# Nanobody variants against an LprI-like protein

The target is a lysozyme inhibitor LprI-like N-terminal domain-containing protein from Synechococcales.

Target sequence: MLICRDAELTALDGELRAAFRRLQNDASFTEAQREALVEDQRRWVESMDQCWRAQERMRDCVKRSQRRRLQHLQTWEAVSPVKP

Starting nanobody: EVQLVESGGGVVQPGRSLRLSCAASGFTLQNYFMHWVRQAPGKGLEWIGNINFNGNTYYNPSLKSLVTISRDDSTNTLYLQMNSLRAEDTAIYYCARDNPFGFGFSIYYGGFAYWGKGTLVTVSS

Predicted complex (target, then binder):
């Protein structure tokens, strides 16, 4: 299995990094909202492990997951419990 | 700073086993997908396998029965065990850290930002 660059997945990866970085650096987020963002990203990371089990369809699994995740980050609504 | 230093390469006879080490500093191995890759003379980079956050390993199907990846979190060291070595296993072996948000899939992005200098394994009679 040779390592070869995939232009479409590379572009998606770049967009995902930018989108997450934009949210992570959003000054309007409380610490709790920032923690929720990070925890949600960790859960998405864990879900990507299923693509390693997709075998021959691994590339398509990665592409679909990246696209779905990008849309989720782009429409992210910061919600935090307000009650002390 | 992030550093990866491979070791354990050398000249070995066909049929023998060899364990390579990758000492990591500047980051915690457990927090990243880590990969082993190799490059035989005149060939492209070949992915050997990876180990994820939970210790699950995934291997190049053509090498799966011959290699084992492990790590020791207490020493921050990654290992590649290779068995039944063949002449075609002659290569420079590298450990690499996956890129942020790559999740083991930086193999599709044409490479990794952080690599070791490599360790040469020569399988010769």
């Amino acid at each position: 299995m040779l390592i070869c660059r995939d232009a479409e997945l590379t572009a998606l990866d770049g967009e995902l990094r930018a989108a997450f970085r934009r949210l992570q650096n959003d000054a309007s987020f409380t610490e709790a909202q920032r923690e929720a963002l990070v925890e949600d990203q960790r859960r998405w990371v864990e879900s990507m492990d299923q693509c390693w089990r997709a075998q021959e369809r691994m590339r398509d699994c990665v592409k679909r997951s990246q696209r779905r995740r990008l849309q989720h980050l782009q429409t992210w609504e910061a919600v935090s419990p307000v009650k002390p | 700073e992030v550093q990866l230093v491979e070791s354990g390469g050398g000249v070995v006879q066909p049929g023998r086993s060899l364990r390579l080490s990758c000492a990591a500093s500047g980051f915690t191995l457990q927090n990243y997908f880590m990969h082993w890759v190799r490059q035989a003379p005149g060939k492209g980079l070949e992915w050997i396998g990876n180990i994820n956050f939970n210790g699950n390993t995934y291997y190049n199907p053509s090498l799966k029965s011959l290699v084992t990846i492990s790590r020791d979190d207490s020493t921050n060291t990654l290992y590649l065990q290779m068995n039944s070595l063949r002449a075609e296993d002659t290569a420079i072996y590298y450990c690499a850290r996956d890129n942020p948000f790559g999740f083991g899939f930086s193999i599709y992005y044409g490479g990794f930002a952080y690599w070791g200098k490599g360790t040469l394994v020569t399988v010769s009679s």

Every structure and outcome here is a computed prediction, and none has been measured.

## Candidate 1: F33N and Y58E

Numbering each chain sequentially, the binder's F33 lies in CDR1 and Y58 in CDR2. They become asparagine and glutamate. The starting design has no reliable pose, so their original contacts are unknown.

The pair is a predicted loss for binding. The variant cannot be placed reliably either, leaving no contacts to explain the result. The start remains the working design.

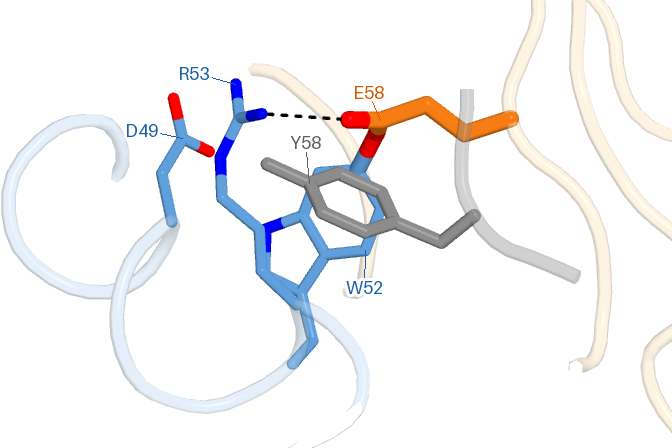
Y58E with target D49, W52 and R53, showing the old side chain in gray, the new one in orange and target residues in blue. Only one of the repeated predictions is pictured each time, with dashes for its possible hydrogen bonds; some don't hold up in repeat predictions, and the text doesn't count them.

## Candidate 2: F33Y and F101M

Binder F33 gains a hydroxyl, and F101 in CDR3 becomes a flexible methionine. Neither phenylalanine has known contacts.

With both in place, the binder is predicted to outbind the working design, and the mutations carry forward. A credible pose appears, in which Y33 hydrogen-bonds to target D49 and M101 grazes target V45. Phenylalanine cannot make that hydrogen bond, which may help, though either mutation could be responsible.

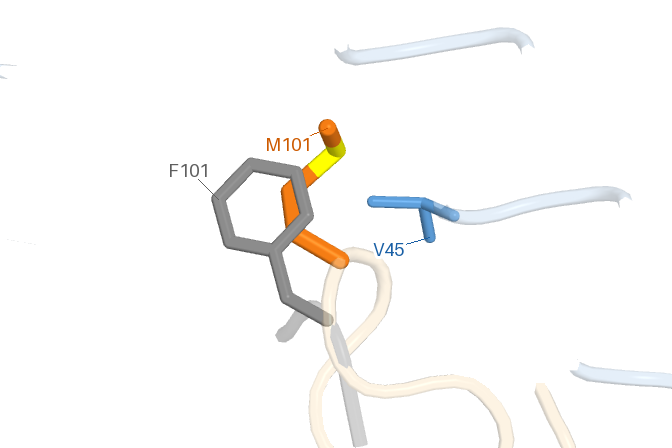
F101M near target V45, with the old binder laid onto the new pose.

## Candidate 3: Y58R and I107Q

Binder Y58, which rests on target W52, becomes arginine. I107 in CDR3, which sits against target M1, I3 and W52, becomes glutamine.

In this variant, the modelled interaction is greatly weakened, and both mutations are dropped. No dependable pose remains, plausibly because charged and polar side chains cover this hydrophobic patch poorly.

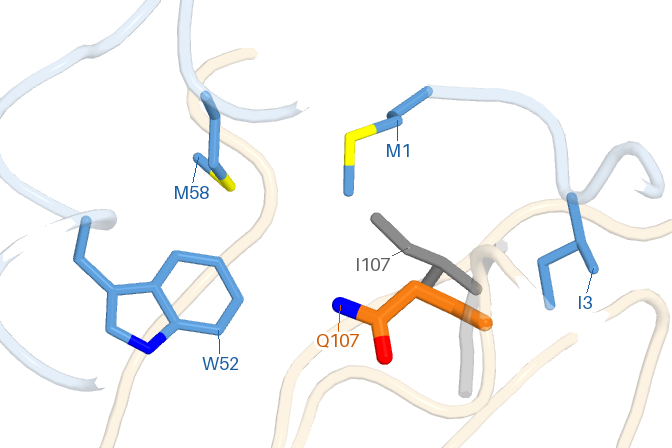
I107Q with target M1, I3, W52 and M58.

## Candidate 4: N54K and N99P

Lysine replaces N54 in CDR2, which has no lasting target contact. Proline replaces N99 in CDR3, which only brushes target R17.

Against the target, this form is predicted to perform far better, and it becomes the working design. K54 just reaches target E46, while P99 packs against target R17. The backbone of binder P100 also hydrogen-bonds to that arginine, and binder F103 meets target Q66, although I107 leaves target I3. Proline restricts the backbone and may hold CDR3 in a useful shape, but its share of the gain is not isolated.

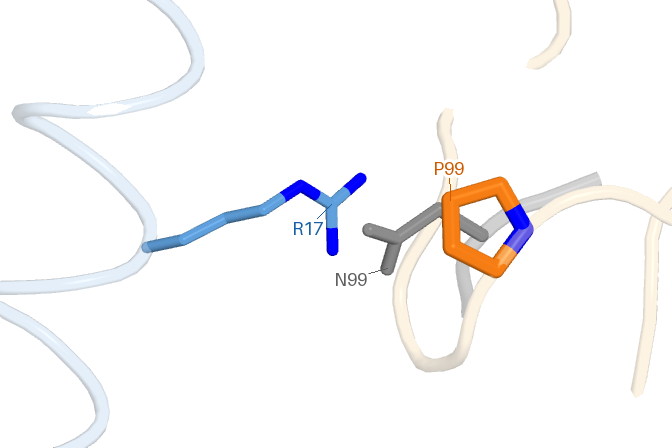
N99P beside target R17, with the old binder laid onto the new pose.

## Candidate 5: N31D and F105I

N31 in CDR1, lightly touching target R42, becomes aspartate. F105 in CDR3, nestled against target M48, C51, W52, M58 and V62, becomes isoleucine.

The pair strengthens predicted binding and is kept. D31 has no stable contact, and I105 lies against target D13. Binder Y33 trades its hydrogen bond to target D49 for packing on target W52, while binder N56 bonds to D49 and Y58 reaches target R53. Binder F53 loses target R42, and F103 loses target V45.

Giving up so much hydrophobic packing looks costly, and the local contacts do not explain the gain. It may come from the wider rearrangement.

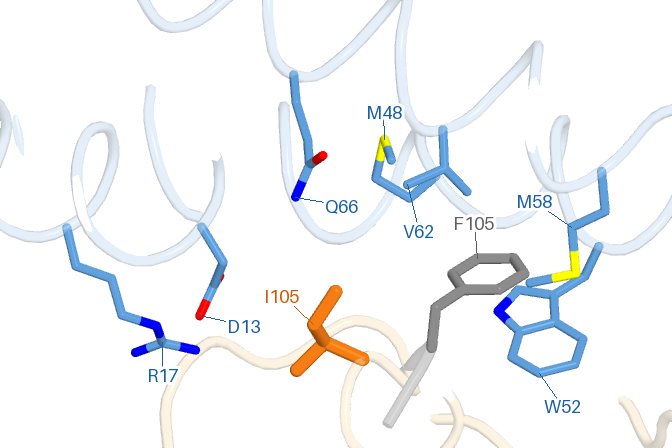
F105I with target D13, M48, W52, M58 and V62 among the residues drawn.

## Candidate 6: F53L and G110W

F53 in CDR2, which lies on target V45 and E46, becomes leucine. G110 in CDR3, which skims target I3, C4 and R5, becomes tryptophan.

The prediction for this pair is a major setback, so neither is retained. The binder has no trustworthy placement. Tryptophan may be too bulky for a spot suited to glycine, and losing the ring at 53 could add to the cost.

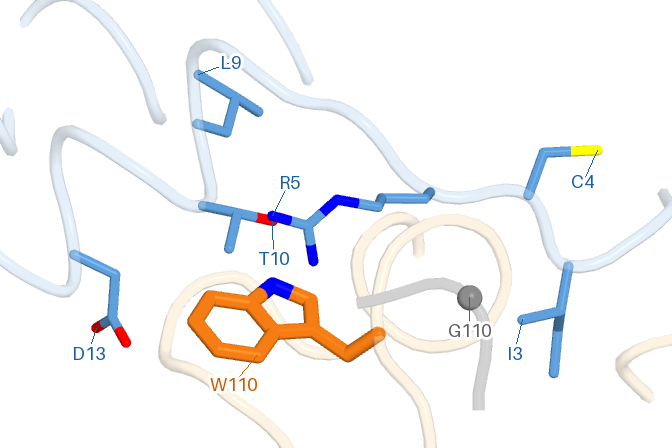
G110W laid onto the earlier pose, with target I3, C4, R5, L9, T10 and D13.

## Candidate 7: I105P and I107V

Two CDR3 isoleucines change: I105, against target D13, becomes proline, and I107, against target W52, shortens to valine.

This is a large loss for predicted binding, and the working design stands. The pose becomes uncertain. Proline may distort this part of the loop, while valine may fall short of the target's tryptophan.

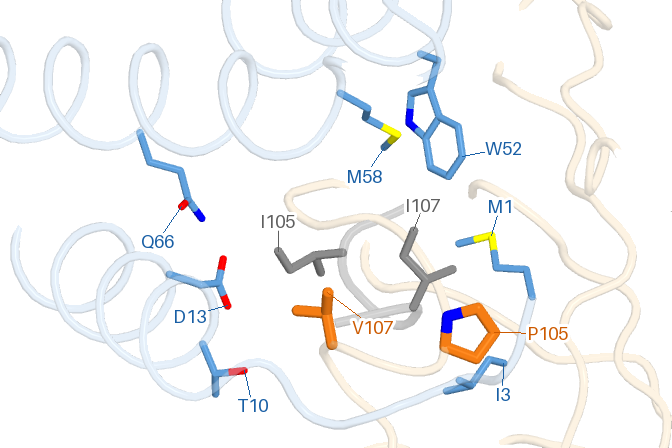
I107V and I105P laid onto the earlier pose, near target residues including D13 and W52.

## Candidate 8: N56R and G110L

N56 in CDR2, hydrogen-bonded to target D49, becomes arginine. Binder G110, close to target I3, C4 and R5, becomes leucine.

With these in place, the binder is expected to underperform the working design badly, and it is set aside. R56 finds no steady partner, and L110 meets target L9, T10 and D13 in a shifted pose. Binder Y33 moves from target W52 to V45 and D49, binder W47 loses target I3, and binder N50 loses target W52. Making room for leucine may pull the binder off its other supports.

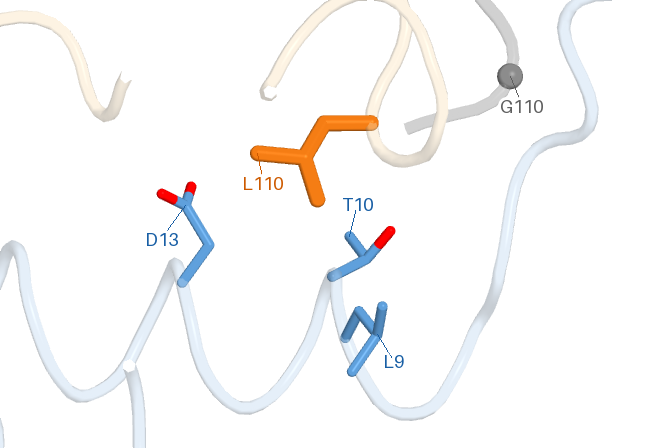
G110L with target L9, T10 and D13, with the old binder laid onto the new pose.

## Candidate 9: K54S and M101Y

Binder K54, now without a steady contact, becomes serine. M101, which rests on target R42 and V45, becomes tyrosine.

In this variant, the computed interaction is much weaker, and neither change is kept. Yet S54 hydrogen-bonds to target E46, Y101 meets target F20 and Q41, and binder F53 regains target R42. These contacts offer no clear explanation, though the ring may substitute poorly for flexible methionine.

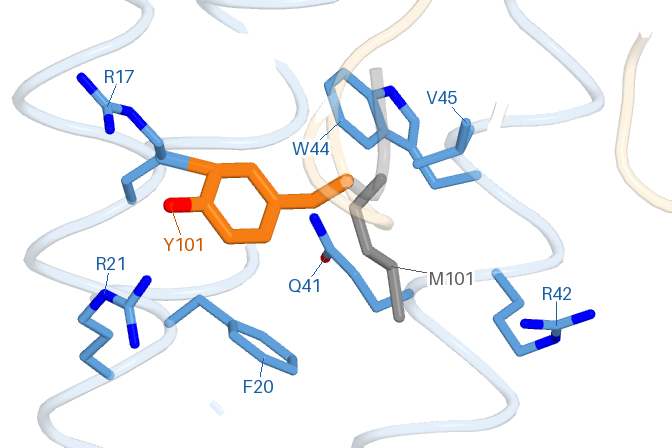
M101Y amid target residues including F20, Q41, R42 and V45.

## Candidate 10: N56E and F103H

Binder N56, the partner of target D49, becomes glutamate. Histidine replaces F103 in CDR3, which packs against target W44, M48 and V62 and hydrogen-bonds through its backbone to target W52.

This form performs worse than the working design in the prediction and is dropped. E56 makes a salt bridge with target R53 but brings its negative charge close to D49, which binder Y58 no longer contacts. H103 loses target V62 and keeps the other contacts. Charge repulsion and a more polar ring on a hydrophobic surface could both contribute.

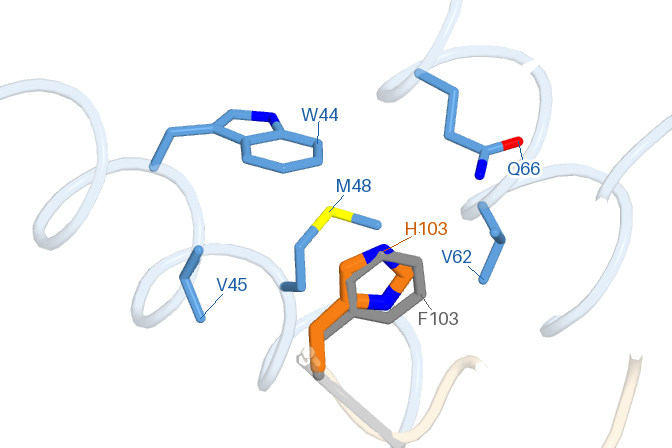
F103H with target W44, V45, M48, V62 and Q66.

## Candidate 11: M101Y and F103T

Binder M101, on target R42 and V45, becomes tyrosine, while F103, on target W44, M48 and V62, becomes threonine.

The pair sharply weakens modelled binding and is not kept. Y101 touches target F20, V38, Q41 and R42. T103 keeps the backbone bond and meets target W44, V45 and M48, but not V62. A small polar side chain probably fills this space less well than phenylalanine, though tyrosine may share the blame.

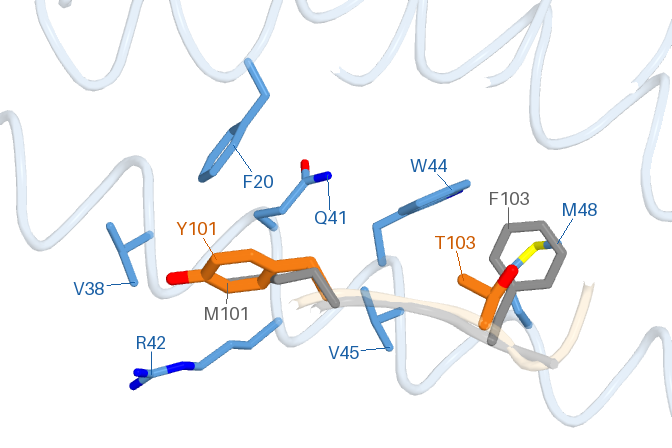
F103T and M101Y with target F20, V38, Q41, R42, W44, V45 and M48.

## Candidate 12: P99D and M101Y

Aspartate replaces binder P99, which leans on target R17, and tyrosine again replaces M101 beside target R42 and V45.

In sum, this is a large predicted setback, leaving the working design unchanged. D99 makes no lasting contact despite its charge, and binder P100 loses its bond to target R17. Y101 contacts target F20, V38 and Q41, with a backbone bond to the last. Loop shape may matter more near this arginine than an opposite charge.

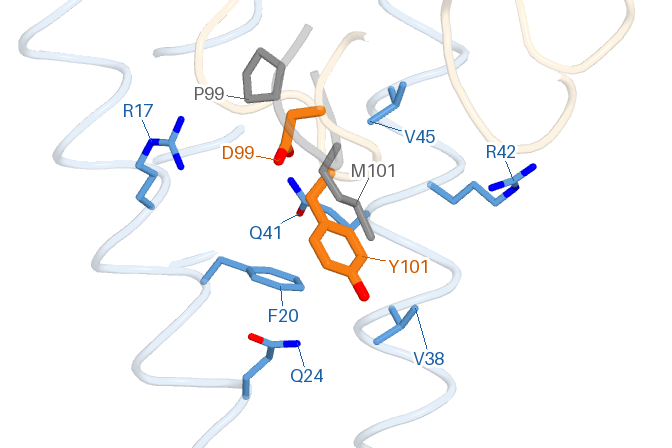
M101Y and P99D with target residues including R17, F20, V38 and Q41.

## Candidate 13: I105H and Y108S

Binder I105, on target D13, becomes histidine, and Y108 in CDR3 becomes serine. Y108 packs against target D6, L9, M58 and V62, and its backbone hydrogen-bonds to target D6 and T10.

The pair is a heavy loss for predicted binding and is discarded. No convincing pose emerges. Removing such a well-connected ring is a likely cause, although histidine's effect cannot be separated.

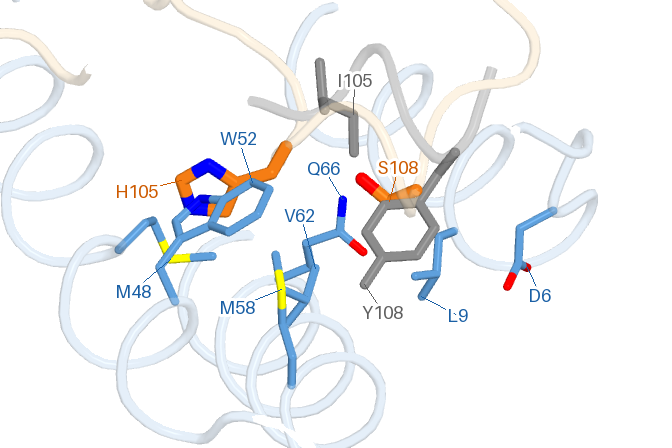
Y108S and I105H laid onto the earlier pose, near target residues including D6, L9, M58 and V62.

## Candidate 14: Y58R and G110E

Arginine replaces binder Y58, which hydrogen-bonds to target D49 and lies across D49, W52 and R53. Glutamate replaces G110 beside target I3, C4 and R5.

With both in place, the binder is predicted to fall far short of the working design, which stays. R58 forms a salt bridge with target D49 and still touches W52, but sits near the like-charged target R53. E110 pairs with target R5. Binder N50, N56 and Y108 each lose a contact, so the salt bridges apparently fail to repay the disruption.

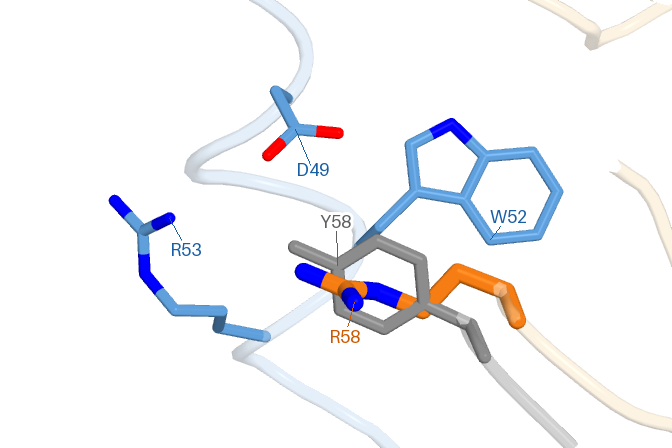
Y58R with target D49, W52 and R53.

## Candidate 15: M101Y and I105L

Binder M101, against target R42 and V45, becomes tyrosine, and I105, against target D13, becomes leucine.

In this variant, the predicted interaction is weakened, and the pair is dropped. Y101 keeps methionine's partners and adds target F20 and Q41. L105 moves to target V62, which binder Y108 loses, so the two may compete for space. Every candidate carrying M101Y has fallen behind, which casts suspicion on it without isolating it.

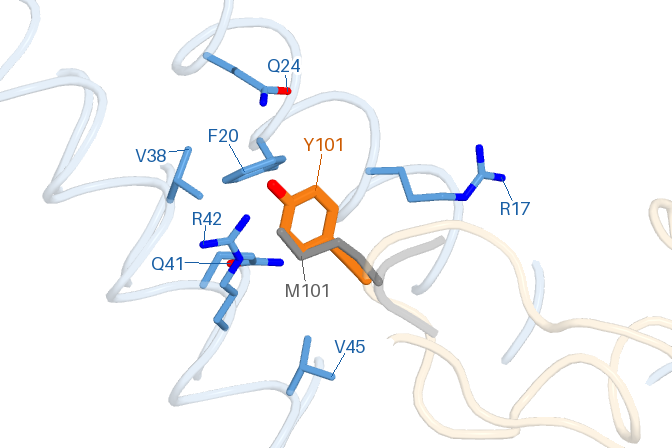
M101Y with nearby target residues including F20, Q41, R42 and V45.

## Candidate 16: P99Q and I107L

Binder P99, on target R17, becomes glutamine, and I107, on target W52, becomes leucine.

Against the target, this form is computed to perform far worse than the working design and is set aside. Both new residues keep the old partners, but binder N50 loses target W52 and Y108 loses its backbone bond to target T10. Proline's rigidity and isoleucine's branching may help position their neighbours.

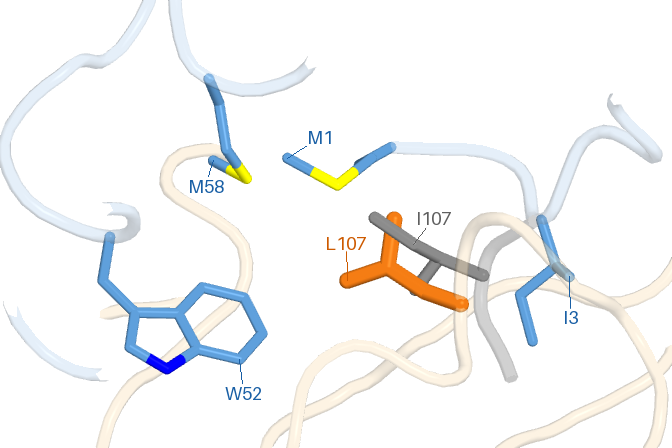
I107L with target M1, I3, W52 and M58.

## Candidate 17: P99T and Y108L

Threonine replaces binder P99 at target R17. Leucine replaces Y108, which contacts target D6, L9, T10, M58 and V62.

The pair greatly weakens predicted binding and is not retained. T99 still touches target R17, but binder P100 loses its bond there. L108 instead packs against target W52 and makes a backbone bond with target C4. Hydrophobicity alone may not be enough to hold the loop where tyrosine does.

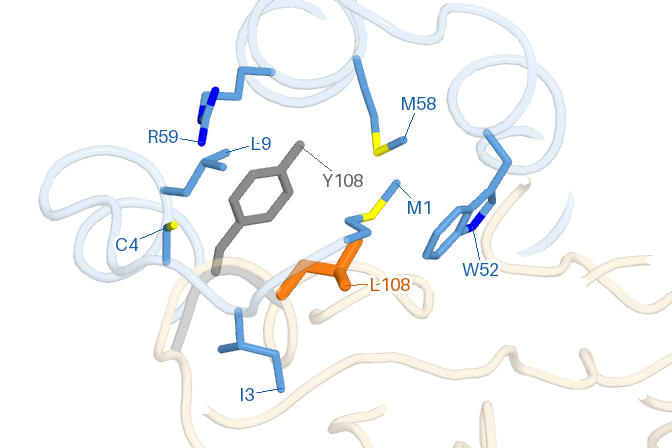
Y108L with target residues including C4, L9, W52 and M58.

## Candidate 18: Y108Q and Y109H

Binder Y108, spanning target D6, L9, M58 and V62, becomes glutamine. Its neighbour Y109, which rests on target T10 and D13 and hydrogen-bonds to the latter, becomes histidine.

The predicted result is a severe setback, and the working design holds. The variant has no reliable pose, perhaps because smaller, more polar side chains cannot supply the packing of the two tyrosines.

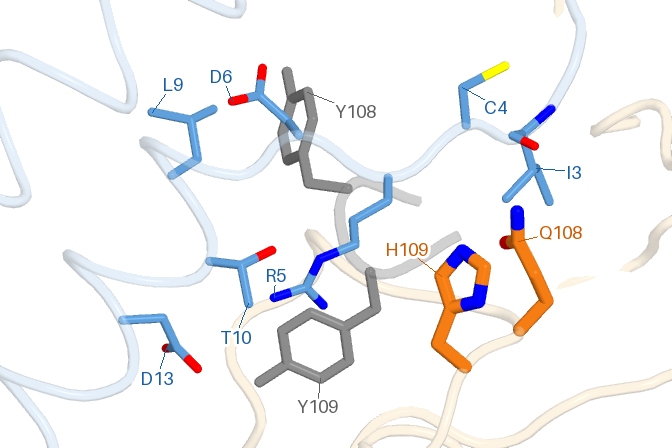
Y108Q and Y109H laid onto the earlier pose, near target residues including D6, L9, T10 and D13.

## Candidate 19: Y33N and G104R

Binder Y33, packed against target W52, becomes asparagine. G104 in CDR3, which just grazes the same tryptophan, becomes arginine.

This is a large loss for modelled binding, and neither mutation is kept. The binder cannot be placed with confidence. Arginine may crowd target W52 while asparagine removes an aromatic partner from it.

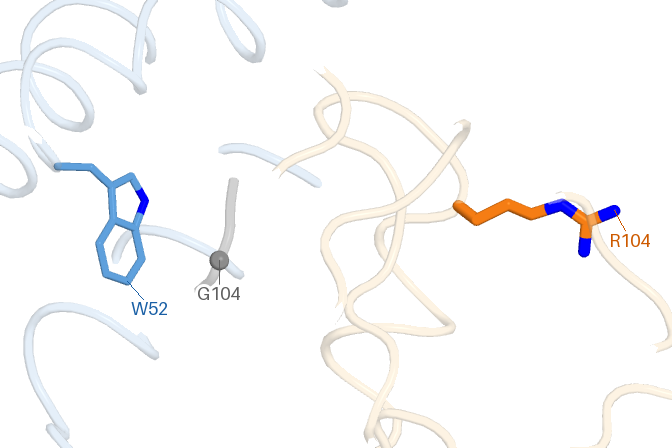
G104R laid onto the earlier pose, beside target W52.

## The highest-ranked design

Candidate 5 is the best of the series, carrying N31D, F33Y, N54K, N99P, F101M and F105I. It is predicted to bind far better than the start, with a confidently modelled interface.

Final sequence: EVQLVESGGGVVQPGRSLRLSCAASGFTLQDYYMHWVRQAPGKGLEWIGNINFKGNTYYNPSLKSLVTISRDDSTNTLYLQMNSLRAEDTAIYYCARDPPMGFGISIYYGGFAYWGKGTLVTVSS

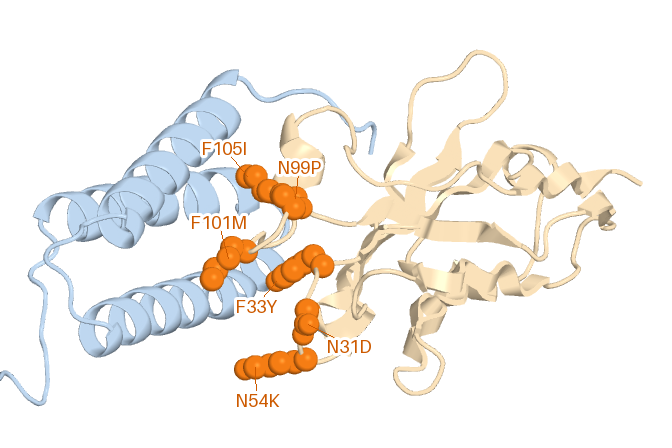
The final complex, with the target in pale blue, the binder in pale orange and side chains that differ from the start as orange spheres.

## What this target wants from a binder

The predictions favor hydrophobic cover around target W52, supplied by binder Y33, W47, Y58 and I107, with N50 alongside. Next to it, they favor neutral hydrogen-bond donors for target D49: binder N52, N56 and Y58. The framework also takes part, with V37, L45 and W47 joining CDR3's F112 around target I3.

In CDR3, the favored pattern is proline at 99 against target R17, flexible methionine at 101 against target R42 and V45, and phenylalanine at 103 against target W44, M48 and V62. Isoleucines fare best at 105 and 107. Tyrosines at 108 and 109 combine packing with hydrogen bonds along target D6 to D13.

Because the mutations come in pairs, each positional preference is an inference. With that limit, the predictions argue against charges at binder positions 56 and 58, aromatic rings at 101, smaller side chains at 103 and 108, and bulky replacements for G104 and G110. They favor preserving the fit of the loop over adding a salt bridge at the expense of existing contacts.